Target, a BrnT family toxin from Pseudomonadota: MDYIKKKEFEWDEDKNSKCKKLRGFQFKDITNAFLDPHRCITPDTRHDYGEERFELLAKHDEILFVVIYTFREEAIRIISARKANEREKKRYKNHAHYG

Starting binder, a 73-residue minibinder: QKLTKSERSTLANLFLFRISIVVGMMKKASPEVLLPMLEYLKEELANSGLSERLKENFMDMIEAIEKEVKKRQ

Structure prediction before any mutation:
Amino acid sequence: MDYIKKKEFEWDEDKNSKCKKLRGFQFKDITNAFLDPHRCITPDTRHDYGEERFELLAKHDEILFVVIYTFREEAIRIISARKANEREKKRYKNHAHYG
Amino acid sequence: QKLTKSERSTLANLFLFRISIVVGMMKKASPEVLLPMLEYLKEELANSGLSERLKENFMDMIEAIEKEVKKRQ
Repeated sequence: MDYIKKKEFEWDEDKNSKCKKLRGFQFKDITNAFLDPHRCITPDTRHDYGEERFELLAKHDEILFVVIYTFREEAIRIISARKANEREKKRYKNHAHYG
Repeated sequence: QKLTKSERSTLANLFLFRISIVVGMMKKASPEVLLPMLEYLKEELANSGLSERLKENFMDMIEAIEKEVKKRQ
């Protein structure tokens, strides 16, 4: 079930194409991860981006993803996405089990 | 009275969370429970300090969920 339409999100198309080539998925394929009820969200404060960025740790189709995003006036902007590593999978399981 | 950029982001994340809770409930809860929850969420969203475009985007998500819930009636 797809509750999220394409126009609700935006991204840099070069980053999306790179993700498709290198990681085998497109940003449009994982937007439903934003509605995972067990997701973890953490502020991304690694740099001064001039905007607030967030890290989403969330499932789509039983695969756990790490998505960096921000809110723009017109859309949720996906900055980057990748599959989670083993440490992140443990963090998600711990959150989902007790959360 | 105007929300800061940070406050708008926090609010937007809270709406995403609230929407995700309804999605998580769809397997177990009836439309009689879910539809009033969706109506309250729409009202709160409309009265929020989010930008009009972001409100429209979240409203589209809620309406898609509402349509799916109504199919189960």

The site combined a hydrophobic surface, including the target's Tyr3, Leu35, Phe54, Phe71 and Ile76, with a polar loop running from Arg72 to Ala75. The binder lay against it through its first and third helices. All structures and binding outcomes here were computed, not measured. Each variant was made from, and compared with, the best design so far, called the reference.

## Variant 1

The binder received aspartate in place of Val23, which lay against target Tyr3 and Leu35, and leucine in place of Phe58, which grazed target Phe71 and Ile76. Predicted affinity fell sharply, and no reliable complex emerged. Burying a carboxylate among hydrophobic groups was a plausible cause, though the two replacements were not separated.

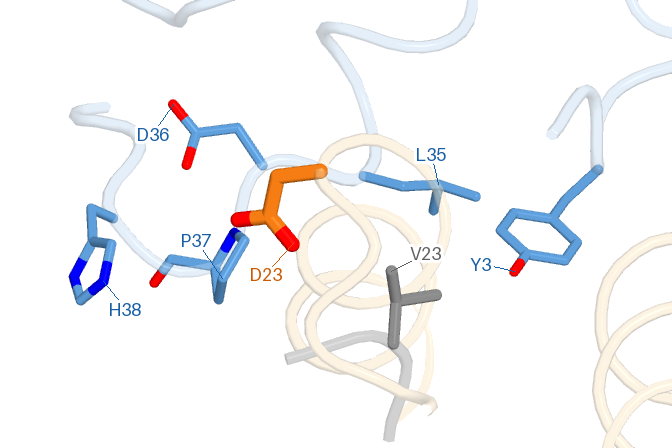
Aspartate (orange) in place of Val23 (gray), overlaid on the reference pose near target Tyr3 and Leu35 (blue). In every panel, a dashed line is a polar contact in that particular model; a bond that most other predictions lack is treated as absent in the text.

## Variant 2

Glutamine stood in place of Asn57, which touched target Glu8 and hydrogen-bonded to the Glu74 backbone, and tryptophan in place of Glu68, which met target Met1 and Tyr3. The modelled interaction was undermined. Gln57 bonded instead to the backbones of target Glu8 and Ile76, while Trp68 only brushed Tyr3 and binder Met61 lost contact with Glu8. The new bonds apparently did not repay the losses.

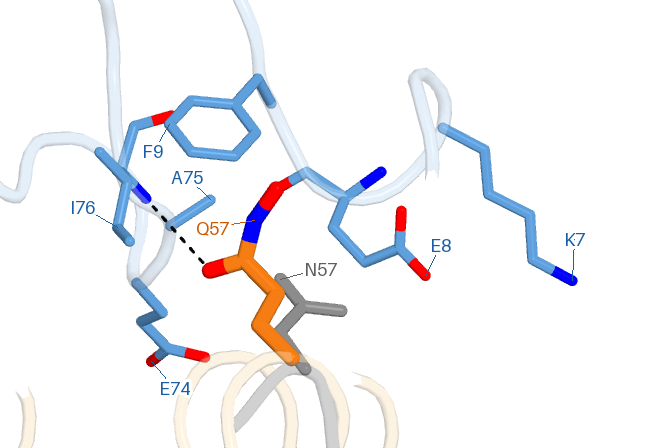
Glutamine in place of Asn57, with target Glu8, Glu74 and Ile76.

## Variant 3

This variant had phenylalanine in place of Leu16, which rested on target Phe71 and Ile76, and arginine in place of Val23, beside target Tyr3 and Leu35. It was predicted to perform far worse than the reference, and its placement was uncertain. Either the ring or the long charged chain may have been too large for a close hydrophobic fit.

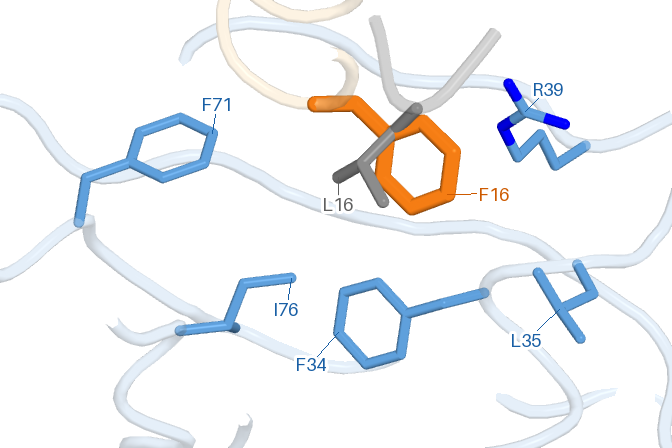
Phenylalanine in place of Leu16, with target Phe71 and Ile76.

## Variant 4

Methionine was put in place of Asn13, which hydrogen-bonded to target Tyr69 and, through a backbone contact, Arg39, and also touched Phe71. Lysine went in place of Arg53, which lay against target Glu74. Computed affinity dropped steeply, leaving no dependable pose. Lysine kept the charge, whereas methionine could not reproduce the amide's hydrogen bonding, making it the likelier culprit.

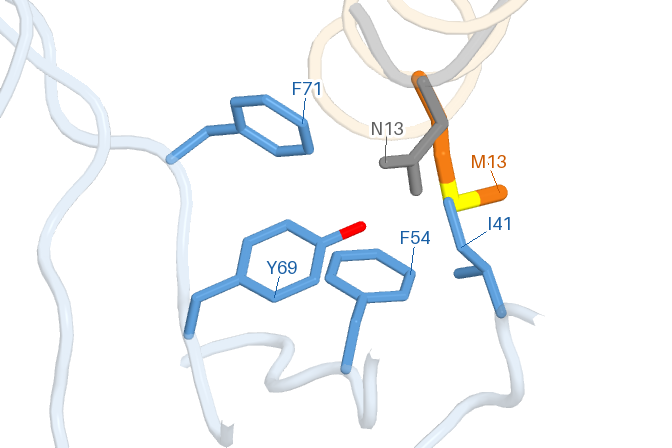
Methionine in place of Asn13, with target Tyr69 and Phe71.

## Variant 5

The replacements were isoleucine in place of Ser9, against target Phe54, and aspartate in place of Ile65, against target Tyr3. The predicted interaction was badly undermined, with no trustworthy arrangement of the chains. A charge probably made a poor partner for the tyrosine ring, and branched isoleucine may have crowded its site.

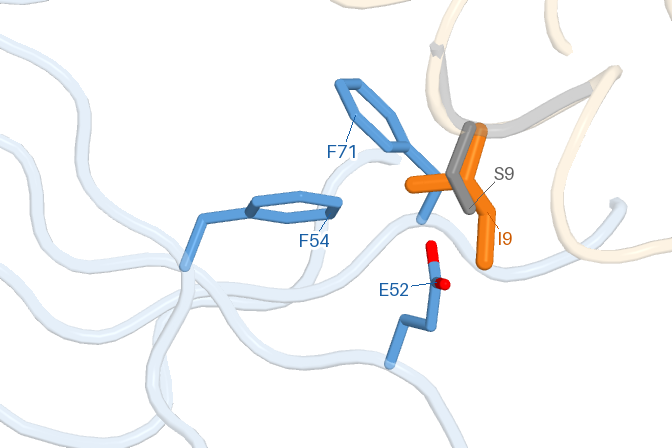
Isoleucine in place of Ser9, overlaid on the reference pose near target Glu52, Phe54 and Phe71.

## Variant 6

Histidine took the place of Arg53, next to target Glu74, and leucine the place of Ala64, which touched target Tyr3. In the model this variant performed far worse and could not be docked with confidence. Leucine may have needed more room than Tyr3 allowed, but the contacts did not settle the cause.

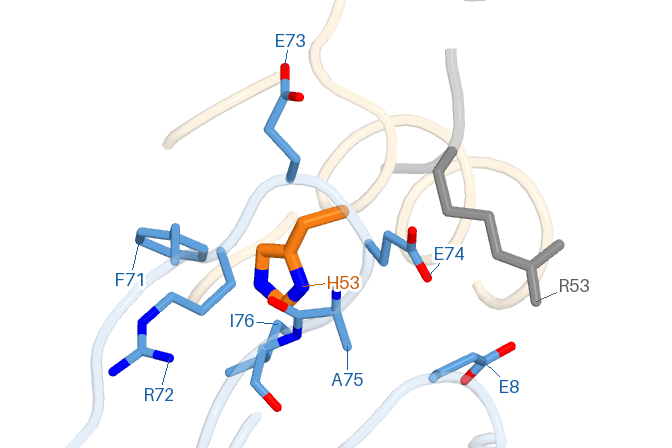
Histidine in place of Arg53, overlaid on the reference pose near target Glu74.

## Variant 7

The binder received leucine in place of Lys5, which grazed target Gly50, and tyrosine in place of Leu54, which lay on target Phe71. Predicted affinity rose, and this variant became the reference.

Tyr54 contacted the whole target stretch from Phe71 to Ala75 and hydrogen-bonded to the backbones of Arg72 and Ala75, while Leu5 only skimmed target Glu52. Binder Arg8 gained a bond to the target Phe71 backbone, and Arg53 a salt bridge to Glu74. Binder Asp60 no longer sat close to the like charge of target Glu8, although Ser51 and Asn57 lost their bonds to the target loop. Tyrosine was the likelier contributor, since a ring tipped with a hydroxyl can serve both a hydrophobic surface and exposed backbone.

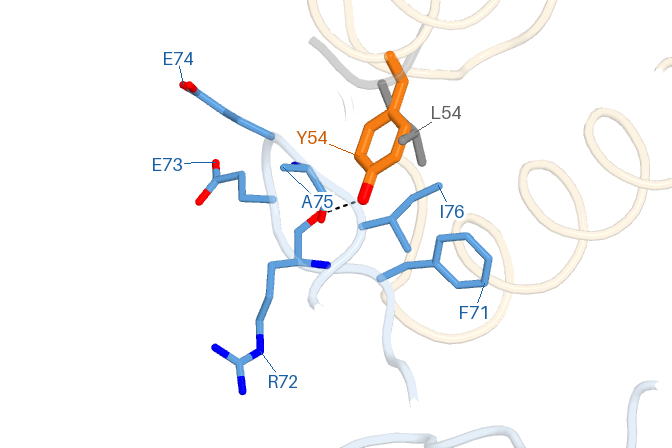
Tyrosine in place of Leu54, with target Phe71 through Ile76.

## Variant 8

Tyrosine stood in place of Phe17, against target Arg39, and isoleucine in place of Tyr54, which spanned the target loop. The computed interaction was greatly weakened. Tyr17 kept its contact, but Ile54 reached only target Ala75. Binder Arg8 lost its backbone bond, and Asp60 again approached target Glu8. This reversal suggested that Tyr54 had organized its surroundings.

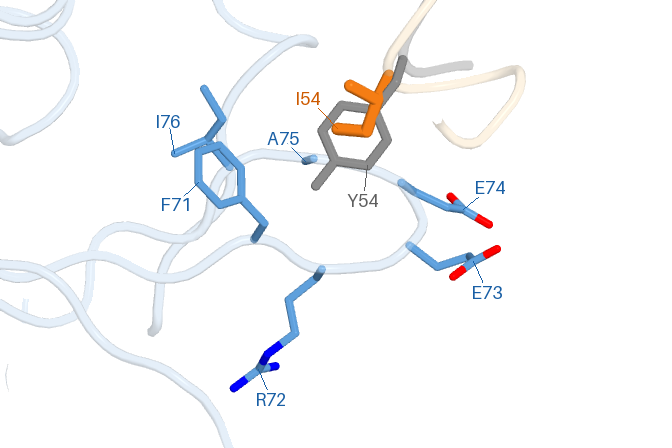
Isoleucine in place of Tyr54, with target Phe71 through Ile76.

## Variant 9

Lysine returned in place of Leu5, which skimmed target Glu52, and serine went in place of Asp60, which now formed a salt bridge with target Lys7. The variant was predicted to outperform the reference and succeeded it.

Lys5 made no steady contact, and Ser60 only grazed target Lys5, Lys7 and Glu8. Binder Arg8 gained a bond to the target Arg72 backbone, while Asn57 lost one to Lys7. These contacts did not readily explain the gain, though a neutral residue may have suited a patch of mixed charge. Leu5 was evidently dispensable.

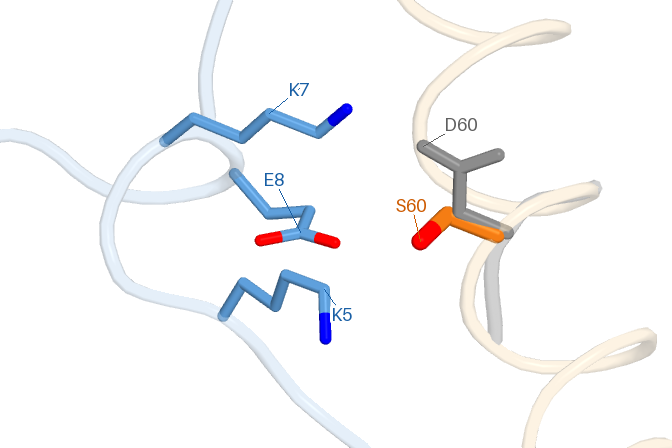
Serine in place of Asp60, with target Lys5, Lys7 and Glu8.

## Variant 10

Lysine went in place of Ser9, which now bonded to target Glu52 and touched Phe54 and Phe71. Alanine replaced Gly24, which grazed target Pro37, and serine replaced the loop-binding Tyr54. Expected affinity fell heavily, and no credible pose remained. Serine kept a hydroxyl but lacked tyrosine's reach and ring, a possible reason among three simultaneous changes.

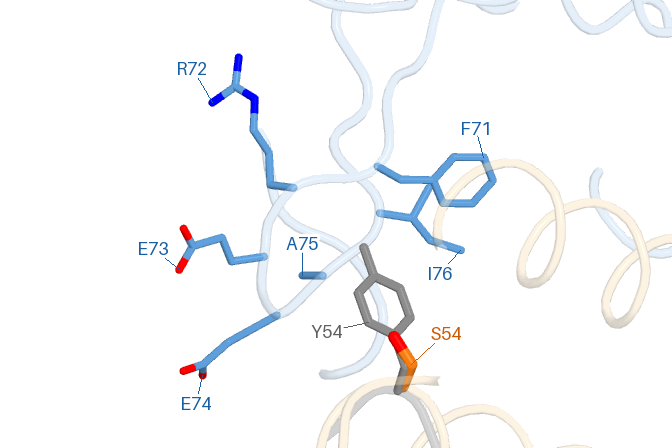
Serine in place of Tyr54, overlaid on the reference pose near target Phe71 through Ile76.

## Variant 11

This variant had asparagine in place of Ser9, by target Glu52, Phe54 and Phe71; serine in place of Ala12, on target Phe71; and valine in place of Arg53, against target Glu74. The modelled interaction was strengthened, and all three were carried into the new reference.

Each new residue kept its predecessor's partners. Binder Asn57 regained its bond to the target Glu74 backbone, while Arg8 lost its bond to Arg72 and Tyr54 its contact with Glu73. A subtly better fit was possible, but no single replacement could be credited. Position 53 evidently did not require a positive charge.

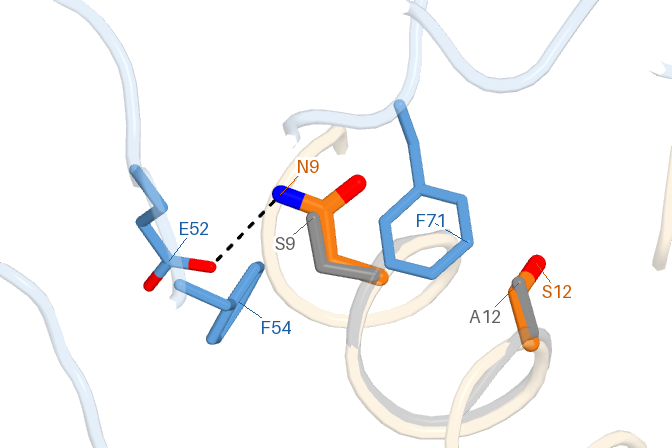
Asparagine in place of Ser9 and serine in place of Ala12, with target Glu52, Phe54 and Phe71.

## Variant 12

Tyrosine stood in place of Arg8, which bonded to the target Phe71 backbone and formed a salt bridge with Glu73. Aspartate replaced Phe17, on target Arg39, and proline replaced Asn57, by target Glu8 and Glu74. The variant performed far worse in the prediction.

The binder shifted. Asp17 paired with target Arg39, but Tyr8 found no steady partner, Pro57 made no hydrogen bond, and Tyr54 lost both backbone bonds and its contact with Phe71. Proline may have distorted the third helix, and one new salt bridge did not compensate.

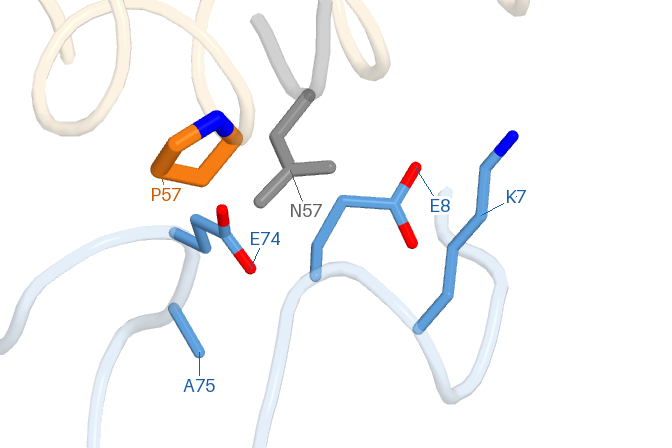
Proline in place of Asn57, with target Glu8 and Glu74.

## Variant 13

Phenylalanine went in place of both Leu16, on target Phe71 and Ile76, and Met26, on target Tyr3. Glutamate replaced Asn57, by target Glu8 and Glu74. Predicted affinity dropped sharply, with no reliable placement. Crowding by the rings and repulsion between the glutamates were both plausible.

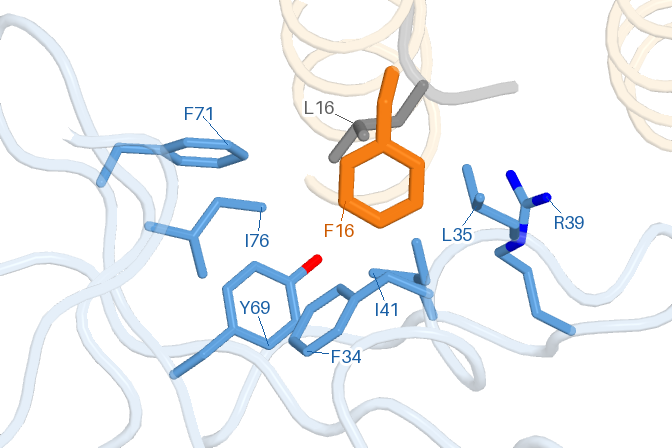
Phenylalanine in place of Leu16, with target Leu35, Phe71 and Ile76.

## Variant 14

The replacements were alanine in place of Ser20, against target Leu35, and isoleucine in place of Met26, against target Tyr3. The computed interaction was severely undermined, and the pose became uncertain. The known contacts did not explain so large an effect from such mild changes.

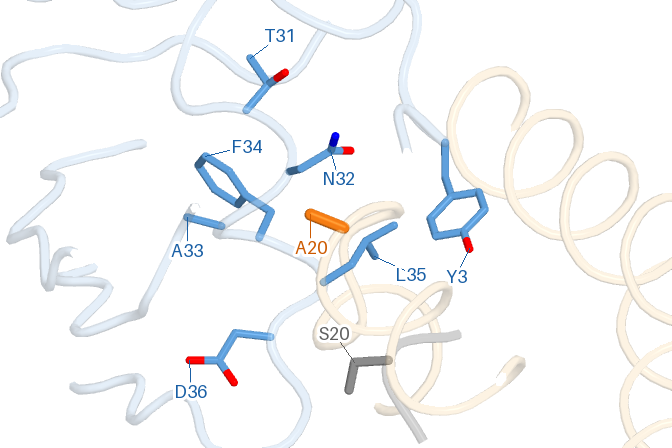
Alanine in place of Ser20, overlaid on the reference pose near target Tyr3 and Leu35.

## Variant 15

Glutamine went in place of Arg8, which held target Phe71 and Glu73; leucine in place of Tyr54, which held the target loop; and alanine in place of Ser60, now hydrogen-bonded to target Glu8. The variant was predicted to perform far worse. Gln8 had no lasting contact, Leu54 only brushed target Arg72, and Ala60 scarcely reached Glu8. Binder Lys5 picked up a bond to the target Phe71 backbone, apparently too little to offset three lost polar anchors.

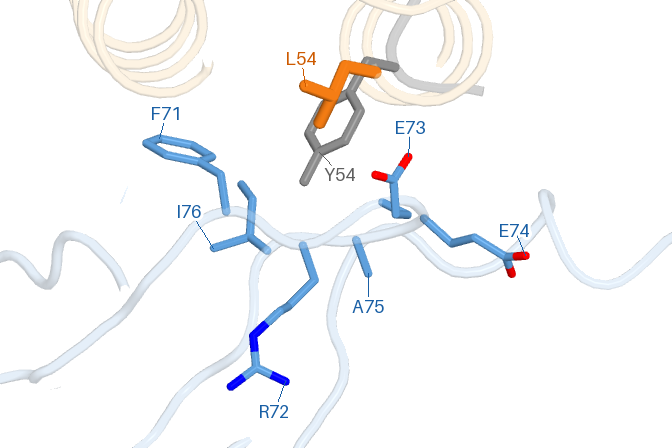
Leucine in place of Tyr54, with target Phe71 through Ile76.

## Variant 16

Aspartate stood in place of Ser6, which hydrogen-bonded to target Glu52, and arginine in place of Ile19, which lay on target Leu35. Modelled affinity fell steeply, and no convincing complex formed. Either could have been responsible, since one set acid against acid and the other put charge on a hydrophobic surface.

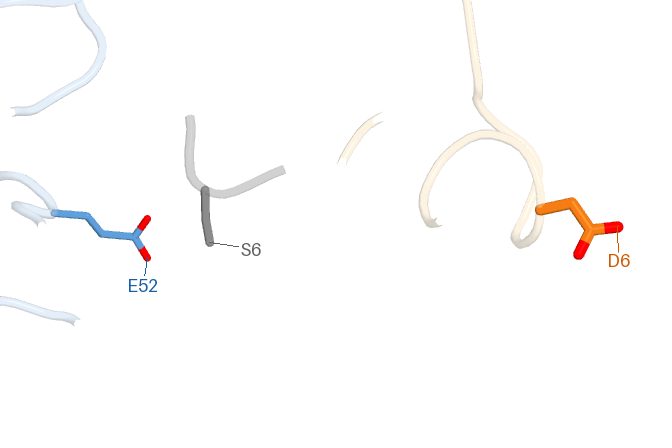
Aspartate in place of Ser6, overlaid on the reference pose near target Glu52.

## Variant 17

Valine went in place of Leu16, on target Phe71 and Ile76; tryptophan in place of Ser20, on target Leu35; and isoleucine in place of Met26, on target Tyr3. The predicted interaction was greatly weakened, leaving the binder's position unresolved. Valine may have left a gap and tryptophan caused a clash, while Ile26, shared with variant 14, also remained suspect.

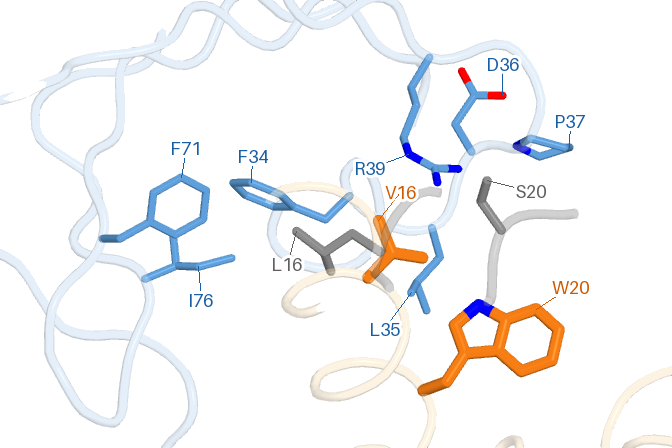
Valine in place of Leu16 and tryptophan in place of Ser20, with target Leu35, Phe71 and Ile76.

## What the predictions favored

Variant 11 was the best design overall: QKLTKSERNTLSNLFLFRISIVVGMMKKASPEVLLPMLEYLKEELANSGLSEVYKENFMSMIEAIEKEVKKRQ

It differed from the start by Asn9, Ser12, Val53, Tyr54 and Ser60. It was predicted to bind far better, with a confidently modelled interface.

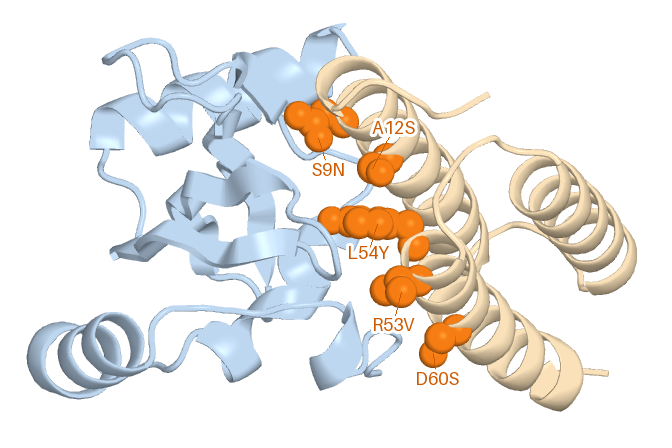
The final complex, with the target pale blue, the binder pale orange and the changed side chains as orange spheres.

The predictions favored a firm hold on target Phe71 and the following loop. The strongest evidence was for binder Tyr54, with its ring for packing and hydroxyl for hydrogen bonding, supported by Arg8 and Asn57. Nearby, modest polar side chains suited the site: binder Ser6 and Asn9 at target Glu52, Asn13 at Tyr69, and Ser60 at Glu8.

The hydrophobic surface appeared to want closely sized partners: binder Leu16 on target Phe71 and Ile76, Ile19 and Ser20 on Leu35, and Val23, Met26, Ala64 and Ile65 around Tyr3. The predictions disfavored charge at binder positions 19, 23 and 65, added bulk at 16, 20 and 64, acids facing target glutamates, proline within the third helix, and smaller residues at 54. Because every variant combined replacements, these preferences remained inferences.